A phenylalanine on a loop, with a glutamate beside it, is the landmark of this site on a PRC-barrel domain-containing protein from Methanobacteriales. The binder was a nanobody, edited in rounds, with each variant compared against the best design so far, the baseline. Nothing was measured at the bench: all structures and binding effects are computed predictions.

Target sequence: MTNERELIKGEEKLWADIQGYQVATSSARILGQLEELTIDEKTGKITNIIIKTETDRAVNVKGAKRNGDLLVVPFGKVEKVGEFIIISG

Starting nanobody: QVQLQESGGGLVQAGGSLRLSCAASGSDLSIRIFGWYRQAPGKEREFVAAISSSGLAVYRDSVKGRFTISRDNAKNTVYLQMNSLKPEDTAVYYCAATTTYRGSRSIYWGQGTQVTVSS

Here is the predicted structure of the unmutated complex.
Amino acid sequence: MTNERELIKGEEKLWADIQGYQVATSSARILGQLEELTIDEKTGKITNIIIKTETDRAVNVKGAKRNGDLLVVPFGKVEKVGEFIIISG
Amino acid sequence: QVQLQESGGGLVQAGGSLRLSCAASGSDLSIRIFGWYRQAPGKEREFVAAISSSGLAVYRDSVKGRFTISRDNAKNTVYLQMNSLKPEDTAVYYCAATTTYRGSRSIYWGQGTQVTVSS
């Protein structure tokens, strides 16, 4: 863990420390790596994660939207931020 | 400082099996994630599988169900059991290790081992 912190899904992590983390589904399928977070400008809350995908297959994550090799996933779908980032699906 | 050495590659007929090993050595061996990647001639390196320190494994879709990643934390070694091999699996396979040392994340790579699957 890092010594600079913010709370993400109950974990103390810096955004900079999780950039590039591998992102997988709860069914153990890799999606890609974490590229970016989006934030609601009014509330300051994280709204989405943006994944640089390693596949051109369709993604069966509800609310996810593909834009080229990027996949935009609602932050509410993130189940766990550990050594991998795990998404419901 | 982590050094990775792959072994177990070779020539095998389609439908056959191989088991790759990758042993980590060096100082400060606190390996969080072991991974396997592969690169065929003329293609970009692609993810194959990775396993966390707690044993949680994730796979590329095209190998899920055929390949199994595992690790032995006491030996600092990761394995890739490859079953039902296809000519499309022909590539150089690279071991990768992700460490977290004093809050810093580092990725180390092996030299690669050739896997050739003939029809």

Numbering runs sequentially along each chain and follows no antibody scheme. In the starting model, CDR1 and CDR2 gathered around that pair, the target's F84 and E83. The framework contributed too: Y37 hydrogen-bonded to target Q22, F47 rested on target I30, and D61 formed salt bridges with target R29 and R57.

Round 1 introduced S52K+V58L in CDR2. S52 had lain against target E83 and F84, and V58 against target A24, A28 and F84. According to the structural model, the pair decreased binding sharply. No reliable bound arrangement emerged. Both side chains grew, so crowding around target F84 is plausible, though neither can be blamed alone.

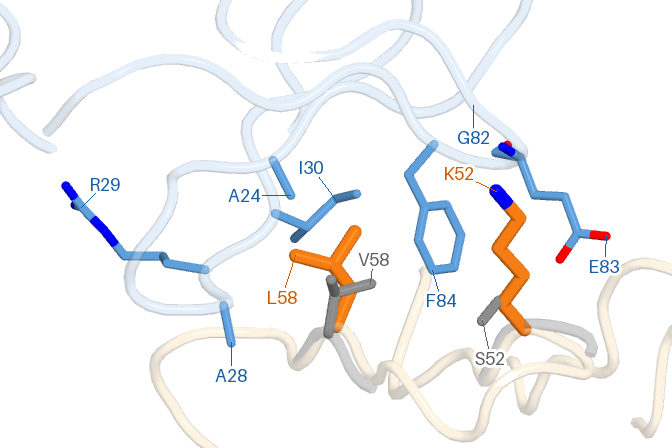
S52K+V58L near target A24, A28, E83 and F84, with old side chains gray, new ones orange and target residues blue. These views use one predicted model apiece and draw its polar contacts as dashes; some don't hold up in repeat predictions, and the text doesn't count them.

Round 2 tried L56Y+T100F. L56 in CDR2 had leaned on target F84, while T100 in CDR3 had no consistent partner. With these edits, the predicted interaction was undermined. Y56 reached target F84 and I86, and F100 grazed target Y21, so the contacts do not explain the loss.

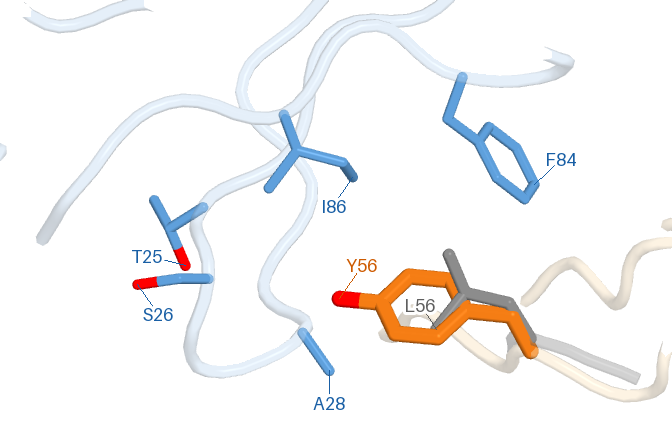
L56Y beside target A28, F84 and I86.

Round 3, L56Y+A57L, again replaced the leucine on target F84, along with an alanine that only brushed target A28. Per the model, this probably lowered affinity a great deal. The complex could not be placed with confidence. Both variants containing L56Y had lost ground, which casts suspicion on the tyrosine without isolating it.

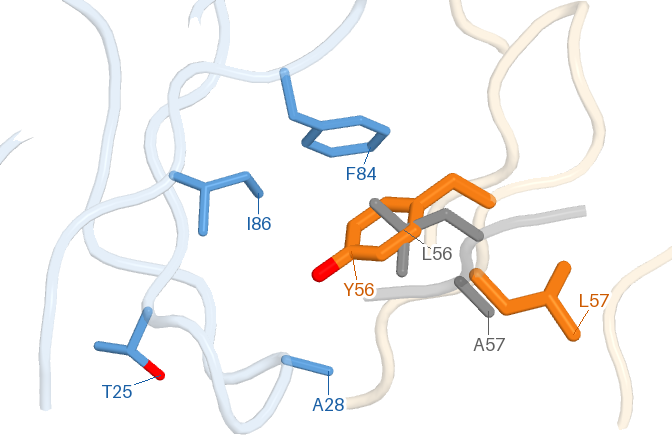
L56Y+A57L with target T25, A28, F84 and I86.

In round 4, S54M+R105Q changed a CDR2 serine at the fringe of target E83 and a CDR3 arginine lying against target Y21. For this variant, predicted affinity fell relative to the baseline. Its binding geometry was uncertain. Arginine's flat, charged tip suits aromatic rings, and glutamine may have been a poor substitute, though the methionine could also be responsible.

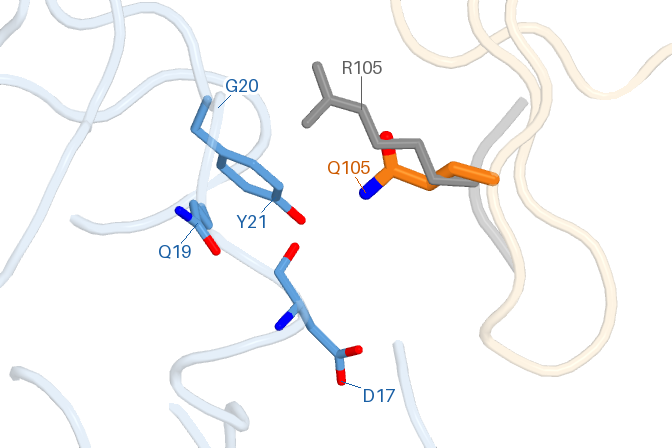
R105Q near target D17 and Y21.

Round 5 made the single edit S30P, at a CDR1 position with no lasting target contact. The computed verdict was improvement, and S30P entered the baseline. The proline made no steady contact either, but the binder's F47 now also met target Q22, and its R105 hydrogen-bonded to the backbone of target E83. Proline restricts the backbone, so it may have steadied CDR1 in a useful shape.

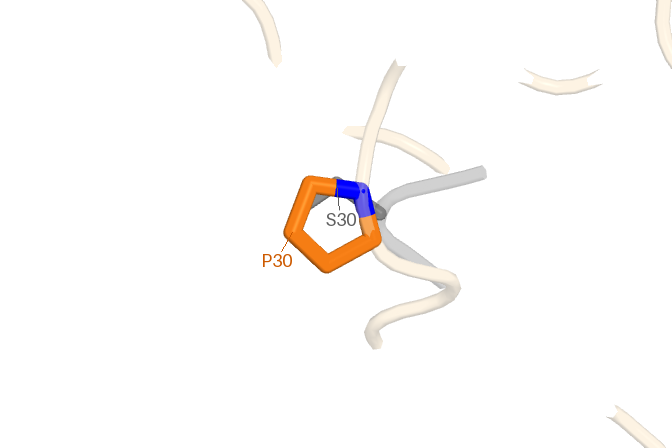
S30P in the binder, with no target residue close enough to be drawn.

Round 6 tested V58I, adding one carbon to the valine that sat against target A24, A28 and F84. Checked in silico, it looked like a major downgrade. With no dependable pose to inspect, I can only suggest that the fit there was sensitive to small changes in shape.

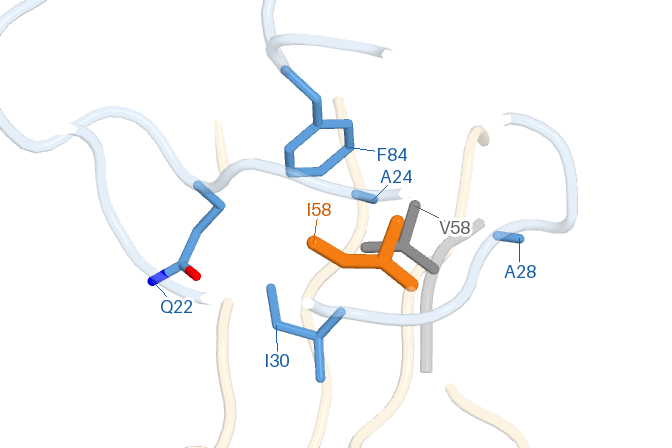
V58I among target Q22, A24, A28, I30 and F84.

Round 7 brought D28S, removing a CDR1 charge that had no regular partner on the target. The structural model left binding essentially unaffected, and the edit was not kept. The serine also stayed out of the interface, which probably explains the indifference. Elsewhere, the binder's K64 came near the similarly charged target R29.

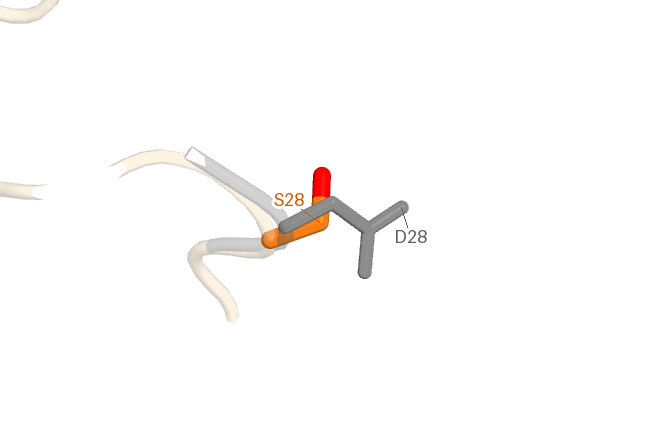
D28S in the binder, with no target residue within drawing range.

Round 8 was I33M, at a CDR1 residue nestled against target E83 and F84. Owing to this edit, the modelled interaction was badly undermined. No convincing complex formed. Methionine is also hydrophobic, so the compact, branched shape of isoleucine may be what mattered.

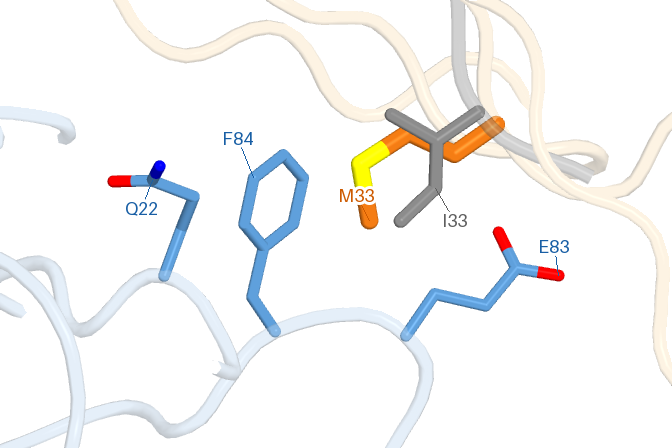
I33M next to target Q22, E83 and F84.

Round 9, R32A+R105F, replaced two arginines. R32 in CDR1 had lain along target E83 and formed a salt bridge with it, while R105 had touched target Y21 and bonded to the E83 backbone. By the model's account, affinity probably dropped steeply. The nanobody had no well-defined position. Removing two positive, hydrogen-bonding groups from around one glutamate is a likely cause, but their shares cannot be separated.

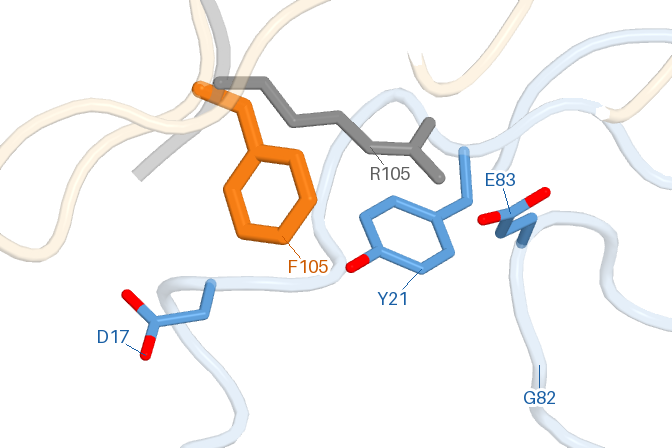
R105F with target D17, Y21 and E83.

Round 10 tried A57G+V58F, where the alanine had skimmed target A28 and the valine had covered target A24, A28 and F84. Expected affinity for this variant fell far below the baseline. There was no trustworthy pose. A phenyl ring may be too large for that patch, and glycine may have loosened CDR2.

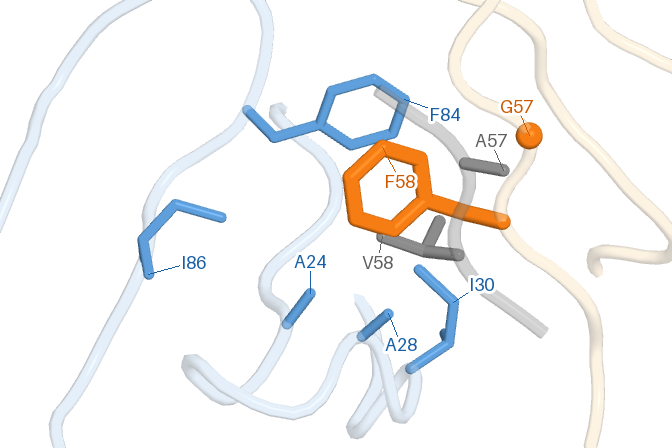
A57G+V58F near target A24, A28, I30 and F84.

Round 11 made Y59H, at a CDR2 residue whose backbone hydrogen-bonded to the backbone of target A28 and I30. With histidine introduced, the predicted verdict was severe impairment. The binding mode became uncertain. Histidine has the same backbone groups, so the tyrosine ring may have been helping to hold them in position.

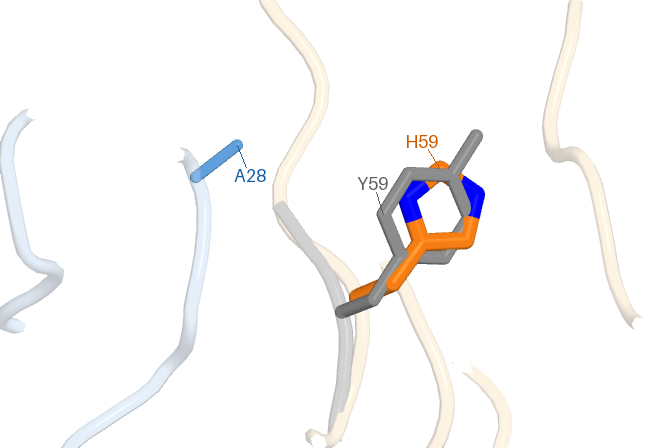
Y59H beside target A28.

Round 12, R32H+Y59W, changed that same tyrosine together with the arginine bridged to target E83. In silico, it looked like a downgrade. W59 kept the backbone bonds and added side-chain contact with target A28, but H32 scarcely reached target E83, and the binder's K64 came away from target A28. The missing salt bridge is a reasonable suspect, since histidine is shorter and mostly neutral, though tryptophan may have contributed.

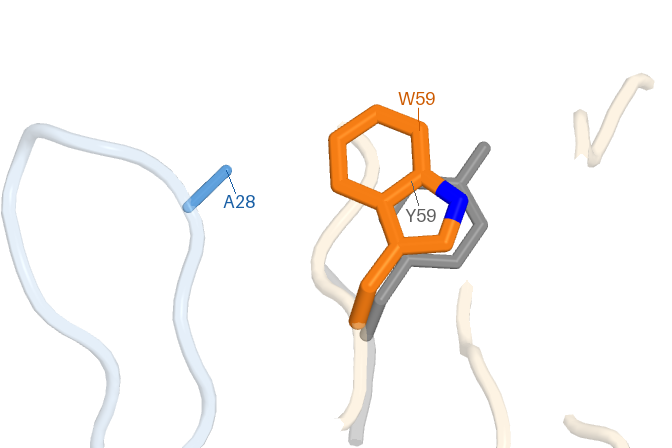
Y59W beside target A28.

Round 13 tested R105V alone, replacing the arginine that spanned target Y21 and the backbone of E83. According to the model, binding decreased greatly. No reliable complex was obtained. Valine is short and its side chain cannot donate a hydrogen bond. Together with the glutamine and phenylalanine variants, this suggests a need for arginine's combination of reach and charge.

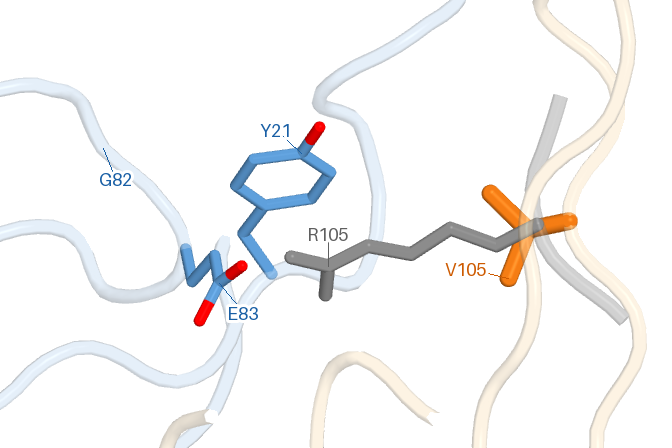
R105V near target Y21, G82 and E83.

Round 14 combined V58I+T100E. The valine had contacted target A24, A28 and F84, and the threonine nothing consistently. With both edits, the predicted interaction was reinforced, and they joined S30P in the baseline. I58 kept the valine's partners and extended to target Q22, while E100 made no stable contact.

V58I alone had fared very badly on the same baseline, so T100E made the difference in that setting, although the contacts do not show how. An effect on CDR3 conformation is conceivable. T100E was not tried alone, so the gain belongs to the pair.

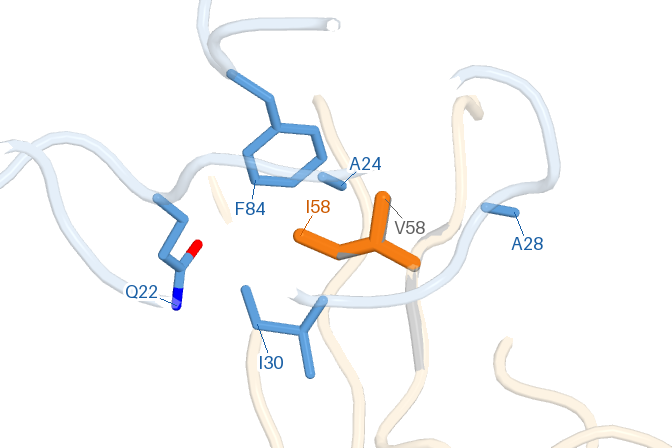
V58I with target Q22, A24, A28, I30 and F84.

Round 15 introduced A50H in CDR2, where the alanine's methyl group met target F84. Per the model, it probably cost much of the affinity. The nanobody could not be placed confidently, and I suspect the histidine ring claimed space that the target's phenylalanine needed.

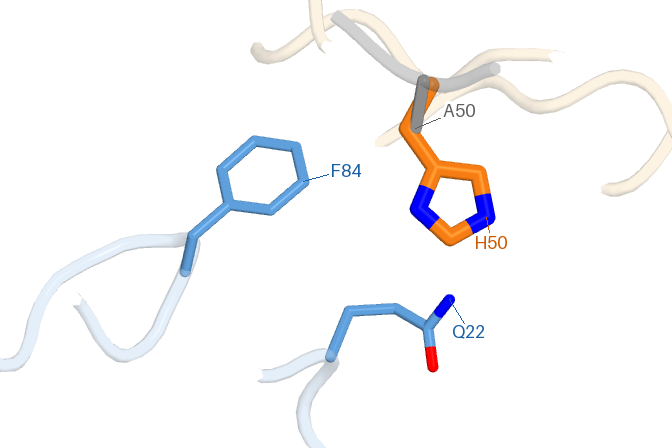
A50H next to target Q22 and F84.

Round 16 tried R32Y, exchanging the salt-bridge partner of target E83 for an aromatic residue. For this variant, computed affinity fell sharply against the baseline. No clear pose remained. Like alanine and histidine before it, tyrosine lacks a long, positively charged arm, which the glutamate seems to favor.

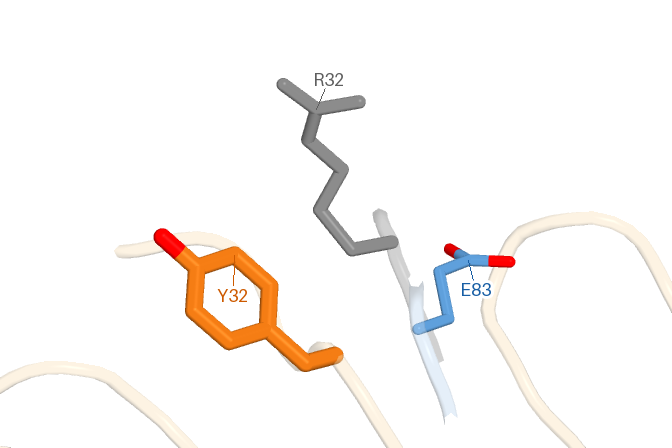
R32Y beside target E83.

Round 17, S52A+S54D, changed two CDR2 serines, the first against target E83 and F84 and the second just within reach of E83. The modelled verdict was improvement, and both edits were carried forward. A52 kept the same partners, while D54 put a negative charge near target E83, which would ordinarily be unfavorable. Alanine may suit the phenyl ring well enough to offset that, but the two edits were not separated.

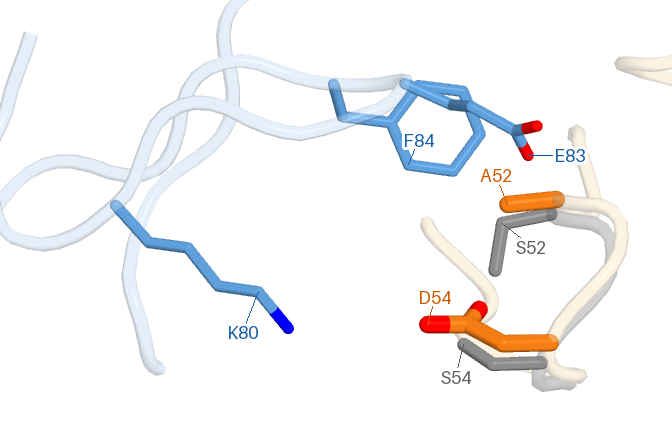
S52A+S54D with target K80, E83 and F84.

Round 18 made I58V+R105I. I58 had touched target Q22, A24, A28 and F84, and R105 had engaged target Y21 and the E83 backbone. Checked computationally, this looked like a large downgrade. The bound geometry was unresolved. Losing the arginine could be enough to account for it, given R105V, though the return to valine may also have mattered.

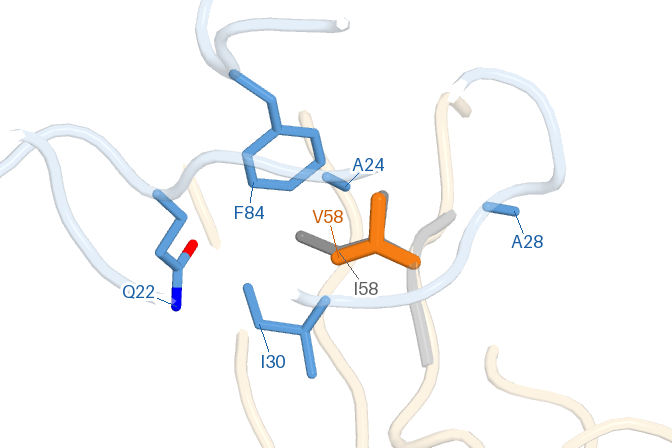
I58V among target Q22, A24, A28 and F84.

Round 19 tested A52L+S53V. A52 had rested on target E83 and F84, and S53 had held target E83 through hydrogen bonds, including a backbone one. The structural model indicated a large decrease in binding. L52 kept the alanine's partners, but V53 had no steady contact, the binder's L56 left target F84 and I86, and its D54 moved away from target E83. New contacts from I58 to target I30 and from R105 to target E83 did not compensate. Valine lacks the serine hydroxyl, and the bulkier leucine may have pushed the loop outward.

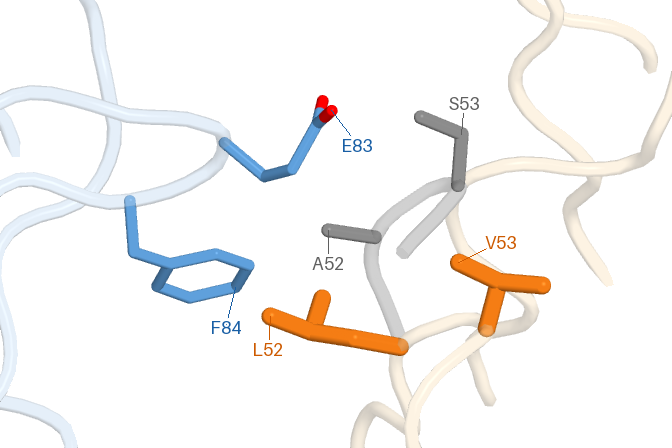
A52L+S53V beside target E83 and F84.

The best design overall was the one from round 17, carrying S30P+S52A+S54D+V58I+T100E. It had a confidently modelled interface and was predicted to bind far better than the starting nanobody.

Final sequence: QVQLQESGGGLVQAGGSLRLSCAASGSDLPIRIFGWYRQAPGKEREFVAAIASDGLAIYRDSVKGRFTISRDNAKNTVYLQMNSLKPEDTAVYYCAATTEYRGSRSIYWGQGTQVTVSS

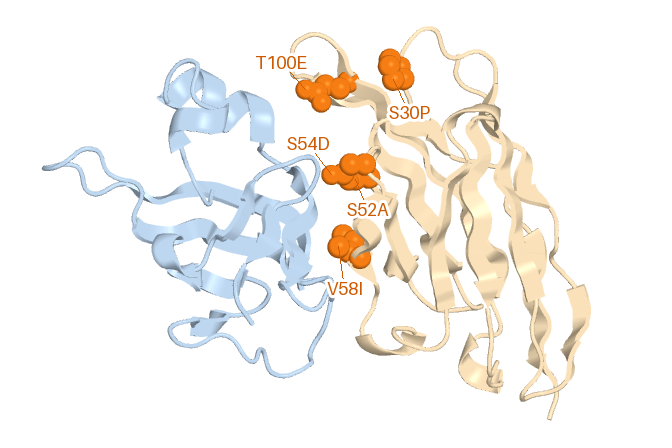
The whole final complex, with the target pale blue, the binder pale orange and the side chains that differ from the start as orange spheres.

For this target, the predictions favor a close, aliphatic fit around its F84: small side chains at binder positions 50 and 52, isoleucine at 33 and leucine at 56. Position 58 suits valine or isoleucine, with isoleucine favored only alongside E100. Around target E83 they favor hydrogen-bond donors, namely the binder's S53, R32 and R105, the last also lying against target Y21. R32 still touched that glutamate in the final model, although its salt bridge was no longer evident.

The rest of the predicted interface depends on the backbone of the binder's Y59 pairing with target A28 and I30, supported by framework residues Y37, F47, D61 and K64, which were never varied. Proline at binder position 30 is favored despite making no steady contact. The predictions argue against bulkier residues at binder positions 50 and 52, aromatic rings at 56 and 58, methionine at 33, and replacing R32, S53, Y59 or R105, with the caution that several of these changes were seen only in pairs.